Scientist: The target is a gamma-glutamylcyclotransferase AIG2-like domain-containing protein from unclassified Candidatus Hadarchaeia.

Target sequence: MKGRVLFAYEEDIKGVGSGWQFYHIFKKPPHKHEGHVILGRDALKLKGDDGLEANIPYGKIKGLYLGFDEIFKRRMSIFRPLRIRYQTDGGKDTVYLFVGFHRAMYLFSLRAWPIPKTKNGIWLDALKRKV

Starting minibinder: GYDELKREVTRLMIAFAKNIPDMTDAKVRRLRKEARRLKRLVEKELRRTGNSKRVRELLGQVNYVLGALDIIEENNREERADRRGGRQ

Here is the predicted structure of the unmutated complex.
Amino acid sequence: MKGRVLFAYEEDIKGVGSGWQFYHIFKKPPHKHEGHVILGRDALKLKGDDGLEANIPYGKIKGLYLGFDEIFKRRMSIFRPLRIRYQTDGGKDTVYLFVGFHRAMYLFSLRAWPIPKTKNGIWLDALKRKV
Amino acid sequence: GYDELKREVTRLMIAFAKNIPDMTDAKVRRLRKEARRLKRLVEKELRRTGNSKRVRELLGQVNYVLGALDIIEENNREERADRRGGRQ
């Protein structure tokens, strides 16, 4: 299972902090990377078009949550992020995904209806079966 | 006309944006009612003007608010369900 994804790490979102204004909610969710997410046999893979890569073995996943939190707050987006917390050799990482979204898509379009939805729920269910 | 409708749709967009992040179900209902009212007026103007592009733009803005309100209402339901289910 493979999809386009917009994603960002916790530190990327903390940098957006108080500078994120209400009119940004009419834009795509906050993110730093665009790329692919791949549900592999043994690991979840993130591949950014910018060359960033993450290989997340399912056994290293410590938390899955679809929703807002103290870092990715409700005011930042109307779309709930899929949050993945996982162990690395360097400690713990937290990443926020919007699966099925890409930078070229239109969220606000004169002709687009209905508003696009993420595939985050589908991917949450799939990941829960692997973890 | 168009100028009046544009002002009203702009006011709707501002009211919608101001109520995020505290969009209660009551506020969703109020905003949806106003958005539906404006949608009917914009659709009437669209017919009157022969499908004018600028009026279609207003319709797109109102439809965006309606779709966003549906998403927010779903988020509210999911958060309530998470709290009752002992949120994991």

All structures and outcomes here are model predictions, untested by experiment.

The first round is Pro21Leu, at a binder loop residue that grazes the target's Arg75. What happens?

Colleague: Predicted affinity falls sharply, and the model cannot place the binder reliably. So light a contact hardly explains that. Proline's rigid ring may be holding the loop in shape.

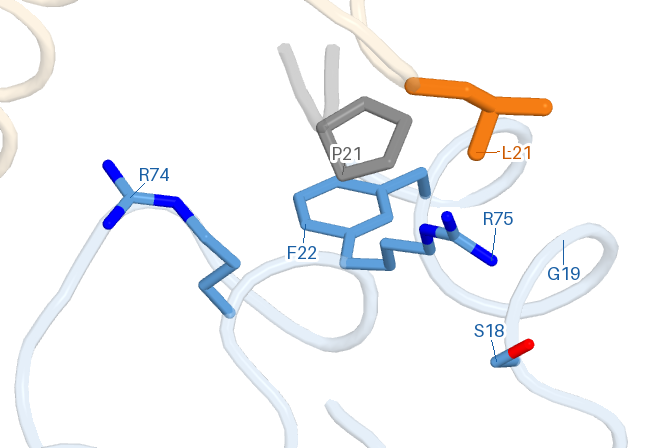
Pro21Leu near the target's Phe22 and Arg75, with the old side chain gray, the new one orange and target residues blue. Here and below, any dashes link polar atoms that lie close in one sampled model; the discussion ignores those that don't recur across predictions.

Scientist: What about Glu57Ile/Gly85Ser, both in the binder's third helix? Glu57 rests against the target's Leu110, while Gly85 has no lasting partner.

Colleague: The pair is expected to enhance affinity and is carried forward. Ile57 only brushes Leu110, Ser85 stays unengaged, and binder Ile14 gains contact with the target's Phe22. Removing a charge beside leucine could help, as could replacing a flexible helical glycine, but their effects can't be separated.

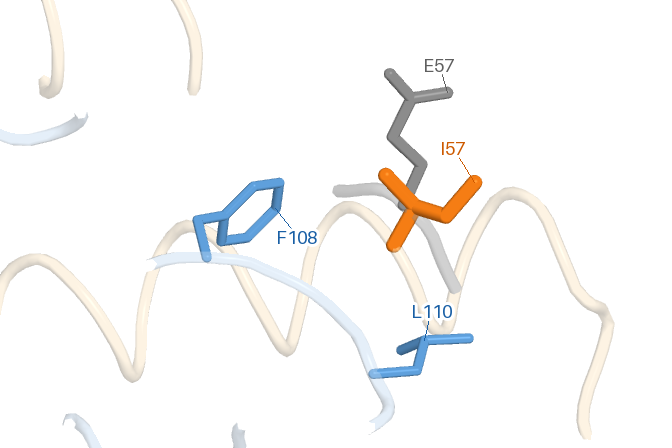
Glu57Ile beside the target's Phe108 and Leu110.

Scientist: Further along that helix, binder Glu78 lies against the target's Arg80. How does Glu78Gln fare?

Colleague: It is predicted to bind better, so it stays. Gln78 keeps that contact, and binder Ile57 settles against the target's Leu110. The glutamate had no salt bridge to lose, so a neutral side chain of similar size plausibly serves, though the gain itself has no clear explanation.

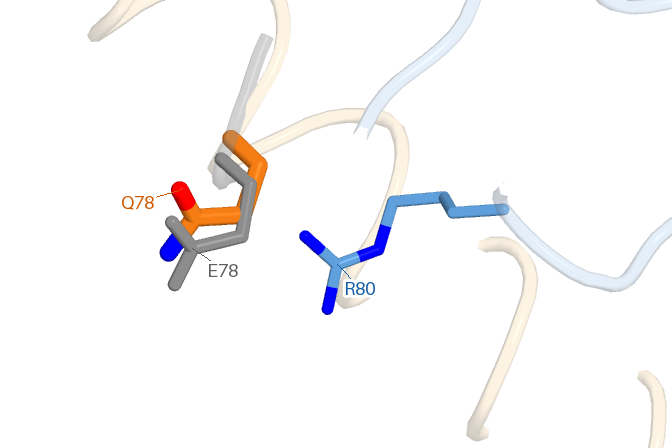
Glu78Gln beside the target's Arg80.

Scientist: Next is Ile14Phe/Ala68Met/Ile72Phe. Ile14, in the first helix, has no steady contact at this stage. Ala68 skims the target's Ile78 and Ile115, while Ile72 leans on Ile78 and hydrogen-bonds through its backbone to the target's Arg74.

Colleague: Together they are computed to be strongly unfavorable, leaving no dependable binding arrangement. All three add bulk, so crowding is plausible, but I can't single out one.

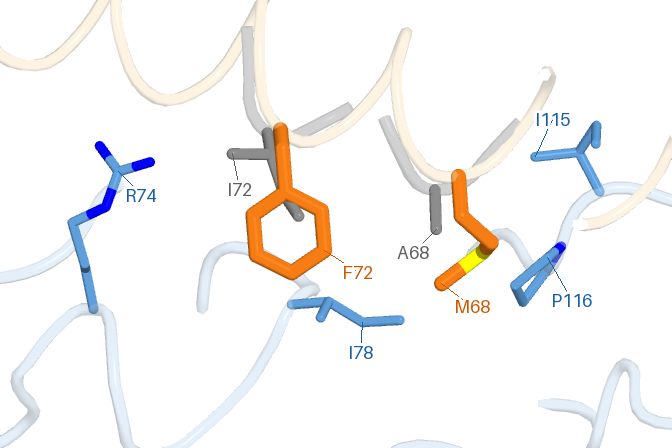
Ala68Met and Ile72Phe near the target's Arg74, Ile78 and Ile115.

Scientist: And Ile71Gly? That isoleucine, in the binder's third helix, nestles among the target's Ile78, Phe79 and Ile115.

Colleague: Predicted affinity drops steeply, and the binder's placement becomes uncertain. Glycine offers nothing to cover that hydrophobic patch, and it may loosen the helix too.

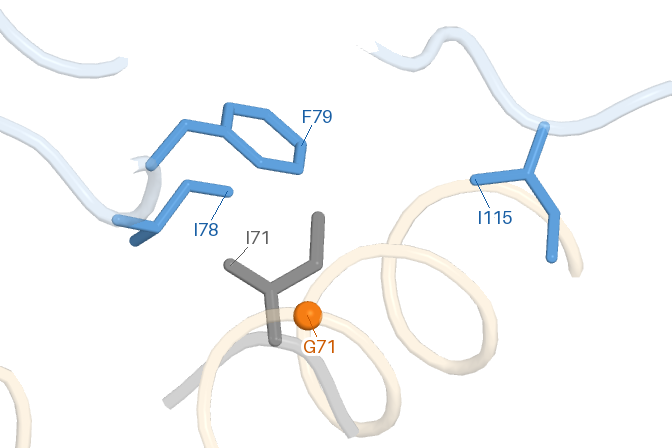
Ile71Gly among the target's Ile78, Phe79 and Ile115.

Scientist: Now Ile20Leu/Ile57Val/Ile72Val. Ile20, in the first helix, meets the target's Ile25. Ile57 meets its Leu110, and Ile72 still engages its Arg74 and Ile78.

Colleague: Predicted affinity rises, making this the best design so far. Leu20 reaches the target's Arg75 and Ile78 as well as Ile25, while both valines make only faint contact. Binder Phe16 and Ala68 also close onto Ile78, and Pro21 onto Arg75. Snugger packing around the target's Ile78 may be the reason, though no mutation is tested alone.

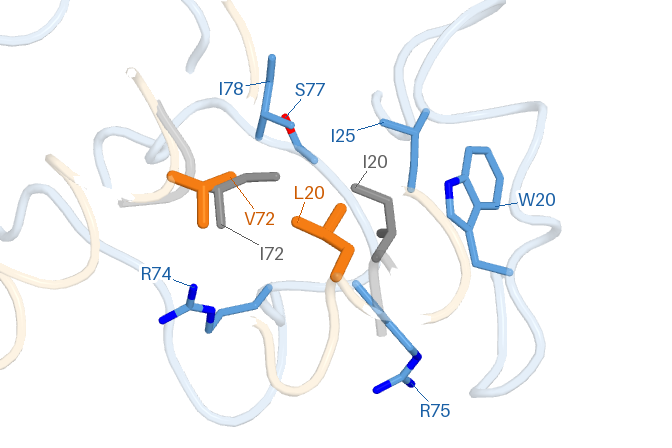
Ile20Leu and Ile72Val around the target's Ile25, Arg74, Arg75 and Ile78.

Scientist: In the binder's tail, Arg87 just grazes the target's Tyr65. What does Arg87Met do?

Colleague: Expected affinity is essentially unchanged, and the mutation isn't kept. Methionine grazes Tyr65 too, which suggests this peripheral contact matters little.

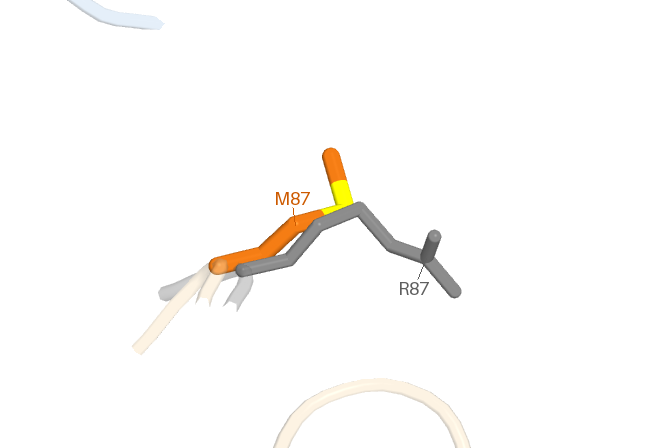
Arg87Met, with no target residue close enough to be drawn.

Scientist: Then Phe16Tyr/Ile71Leu? Binder Phe16 sits against the target's Phe26 and Ile78, and Ile71 against its Ile78, Phe79 and Ile115.

Colleague: That variant is predicted to bind much worse, with no trustworthy position on the target. Tyrosine brings a hydroxyl into greasy surroundings, and leucine branches differently from isoleucine. Either could spoil a close fit.

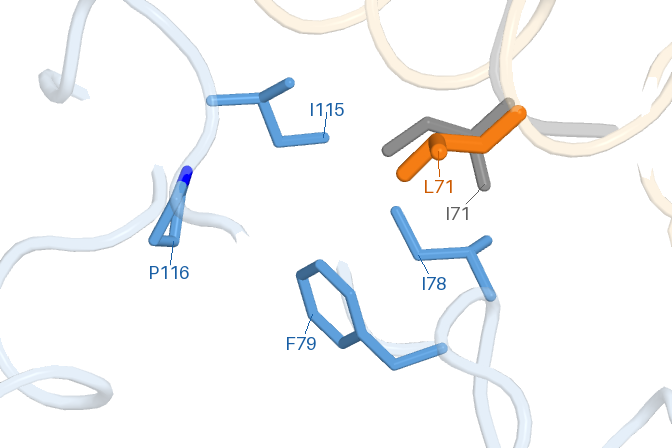
Ile71Leu beside the target's Ile78, Phe79 and Ile115.

Scientist: How about Phe16Tyr/Asn63Gln/Glu79Gln? Phe16 has those same partners, Asn63 has no regular one, and binder Glu79 forms a salt bridge with the target's Arg74.

Colleague: The combination is expected to reduce affinity greatly. Tyr16 only brushes the target's Ile25 and Ile78, Gln63 stays free, and Gln79 merely skims the target's Phe68 and Arg74. Binder Tyr64 also loses the target's Phe26. Both weaker aromatic packing and the missing salt bridge could contribute. Tyr16 recurs from the previous round, but is never isolated.

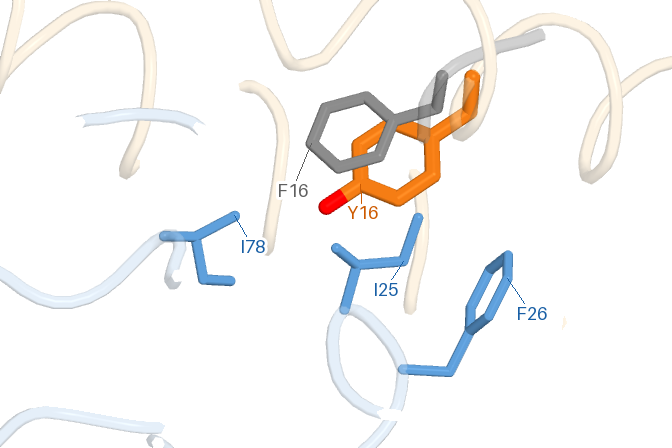
Phe16Tyr near the target's Ile25, Phe26 and Ile78.

Scientist: What of Glu79Pro alone, at that third-helix partner of the target's Arg74?

Colleague: Predicted affinity falls a long way. The binder shifts, Pro79 just touches the target's Arg80, and both the salt bridge and binder Asn76's hydrogen bond to Arg74 disappear. New contacts elsewhere, including binder Asp82 with the target's Lys128, don't compensate. Proline removes the charge and probably distorts the helix as well.

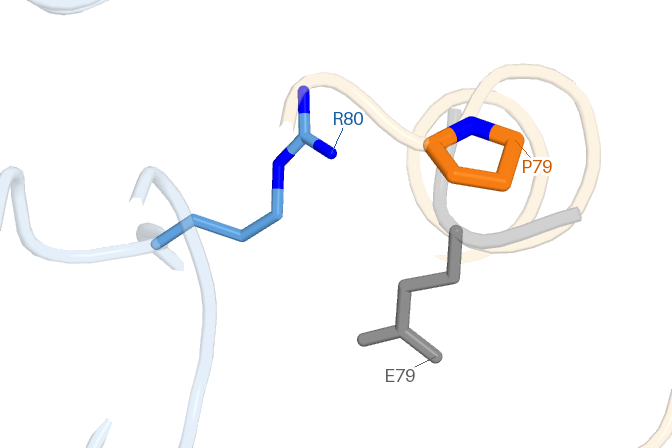
Glu79Pro near the target's Arg80, with the old binder laid onto the new pose.

Scientist: Next, Tyr64Asn. This third-helix tyrosine spreads across the target's Phe26, Ser109 and Ile115.

Colleague: It is computed to be highly unfavorable. Asn64 makes only glancing contact with the target's Phe26 and Ala112, although binder Ala68 now reaches Phe26. A small polar amide presumably can't cover the surface that the aromatic ring did.

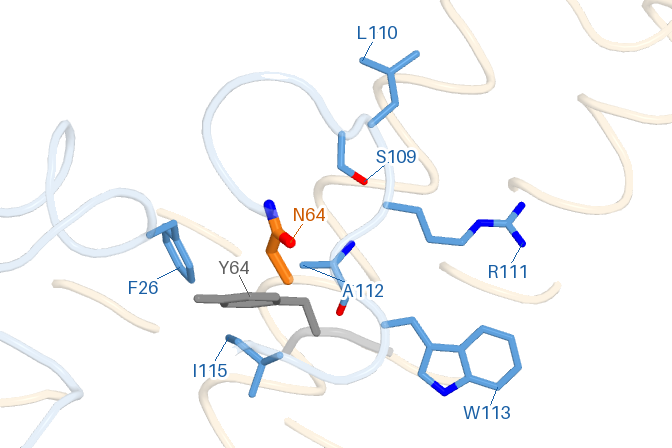
Tyr64Asn near the target's Phe26, Ser109, Ala112 and Ile115.

Scientist: And Glu8Gln, in the binder's first helix, where the glutamate makes no consistent contact with the target?

Colleague: Predicted affinity rises, and this becomes the best design so far. Gln8 has no partner either, but binder Met13 gains the target's Phe22, and Phe16 its Ile25. The effect seems indirect, perhaps a subtle change in how the helix sits.

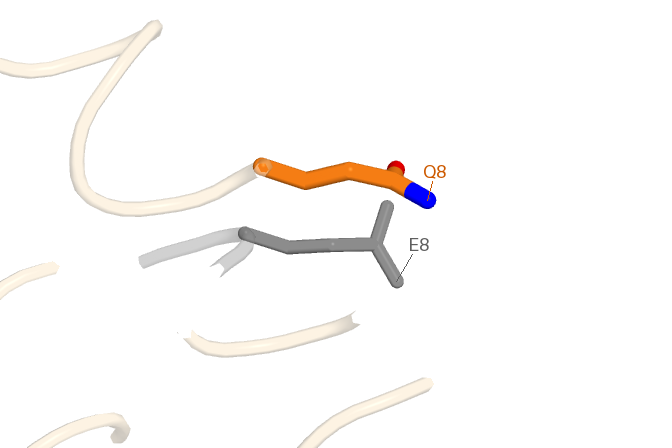
Glu8Gln, with no target residue near enough to be shown.

Scientist: What does Asn63Met do? That third-helix asparagine still lacks a steady partner.

Colleague: Predicted affinity holds about level, so Asn63 stays. Met63 reaches the target's Trp113, but binder Met13 loses the target's Phe22, and Val57 its Leu110. The gain and losses may cancel.

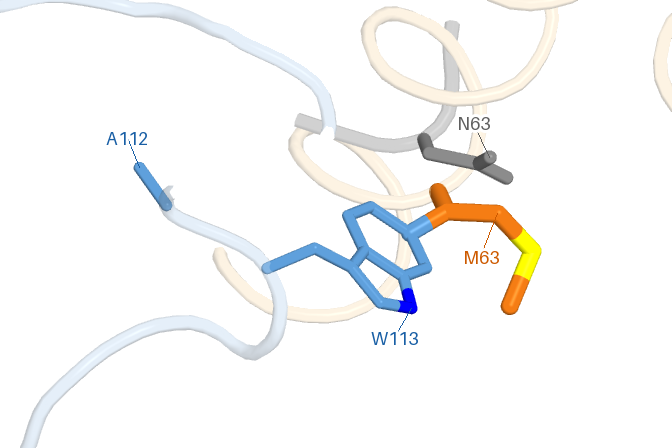
Asn63Met beside the target's Ala112 and Trp113.

Scientist: Now Leu20Val, where the binder's leucine spans the target's Ile25, Arg75 and Ile78.

Colleague: It is predicted to bind worse. Val20 retains only Ile25, and binder Met13 trades the target's Phe22 for Phe108. Like the original isoleucine, valine branches close to the backbone and misses the other two partners, so leucine's shape and reach seem to matter.

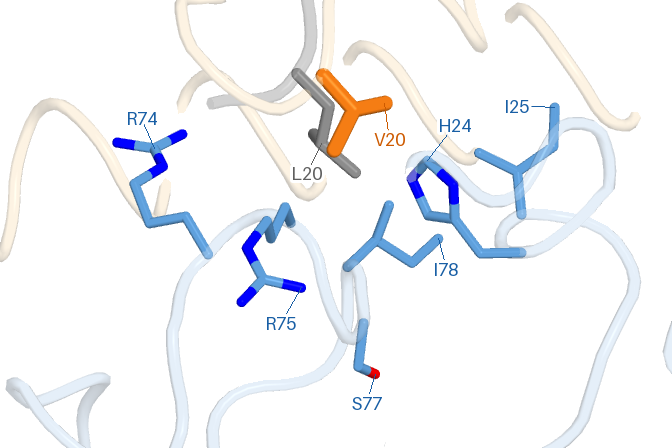
Leu20Val near the target's Ile25, Arg75 and Ile78.

Scientist: What about Ile71Arg? Binder Ile71 currently lies against the target's Ile78 and Ile115.

Colleague: That is expected to reduce affinity severely. Arg71 keeps Ile78 but loses Ile115, and comes up against the target's Lys117, positive beside positive. Binder Asn75 gains the target's Phe68, while Met13, Phe16 and Tyr64 each lose a partner. Repulsion likely compounds the loss of isoleucine's hydrophobic fit, which glycine lacked too.

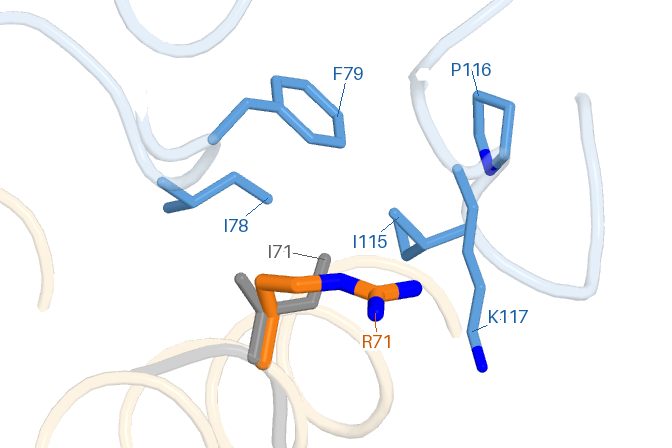
Ile71Arg near the target's Ile78, Ile115 and Lys117.

Scientist: And Gln61His/Asn63Tyr/Arg87Phe? Binder Gln61 rests on the target's Phe108, Asn63 is free, and Arg87 grazes the target's Tyr65.

Colleague: Predicted affinity falls heavily. His61 keeps Phe108, Tyr63 reaches the target's Trp113, Phe87 loses Tyr65, and binder Val57 leaves the target's Leu110. These modest changes don't explain so large a drop, or reveal which mutation causes it.

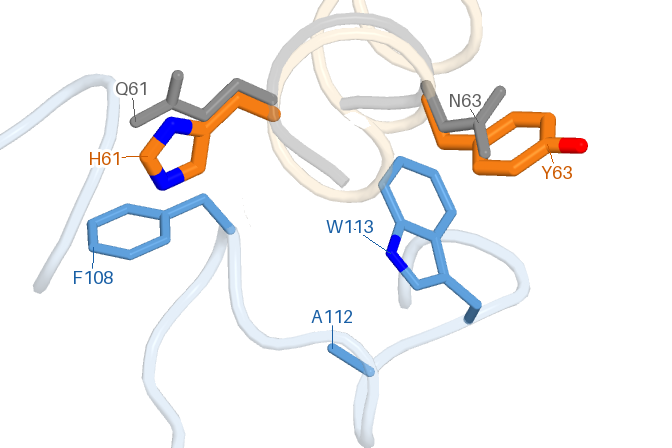
Gln61His and Asn63Tyr near the target's Phe108, Ala112 and Trp113.

Scientist: How does Ala68Trp fare, where the binder's third helix meets the target's Ile78?

Colleague: It is computed to be very unfavorable, and no convincing complex emerges. There is probably little room here, which would also fit the earlier variant containing Met68.

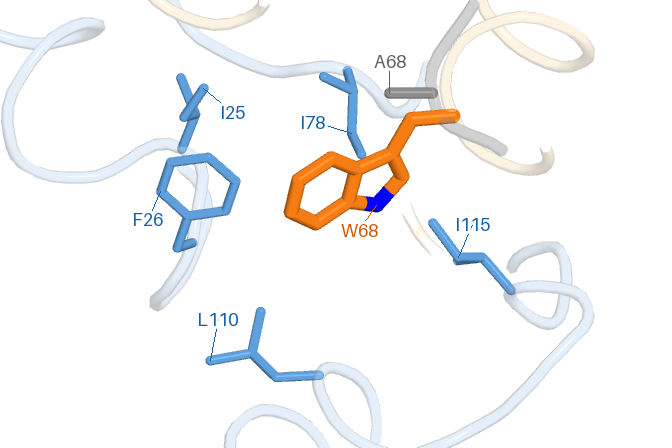
Ala68Trp amid the target's Ile25, Phe26, Ile78 and Ile115.

Scientist: Which design comes out best overall?

Colleague: The one completed by Glu8Gln, carrying Glu8Gln/Ile20Leu/Glu57Val/Ile72Val/Glu78Gln/Gly85Ser relative to the start. It is predicted to bind far better than the starting design, with a confidently modelled interface.

Final sequence: GYDELKRQVTRLMIAFAKNLPDMTDAKVRRLRKEARRLKRLVEKELRRTGNSKRVRVLLGQVNYVLGALDIVEENNRQERADRRSGRQ

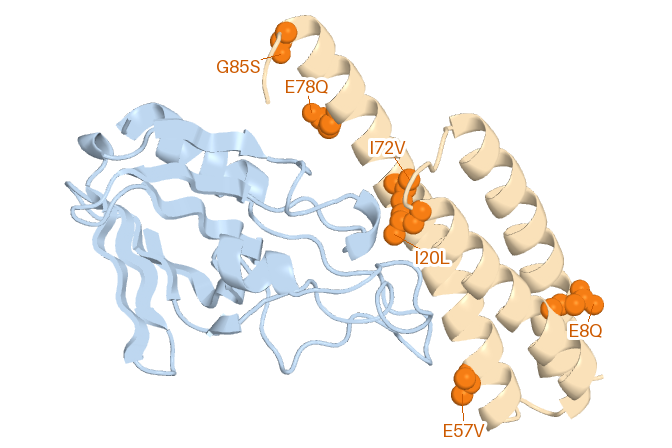
The final complex, with the target pale blue, the binder pale orange and side chains that differ from the start as orange spheres.

Scientist: So what does this target want from a binder?

Colleague: The predictions favor a close hydrophobic fit over the target's Phe22, Ile25, Phe26, Ile78, Leu107, Phe108 and Ile115. The binder's first helix supplies Met13, Ile14, Phe16 and the longer reach of Leu20, followed by a loop that prefers Pro21. Its third helix needs an aromatic like Tyr64, which also hydrogen-bonds to the backbone of the target's Ile25, a small residue like Ala68, and a branched hydrophobic one like Ile71.

Alongside that patch, the favored design offers polar partners to the target's arginines. Binder Asn76 and the acidic Glu79 engage Arg74, while Asn75 and the neutral Gln78 meet Arg80.

The predictions argue against bulk at binder position 68, glycine or positive charge at 71, a small polar residue at 64, shortening 20 and proline at 79. Tyr16 is suspect, though only seen in combination. Reaching for the target's Trp113 brings no predicted gain, so the fit at the center deserves priority over extra contacts at the rim.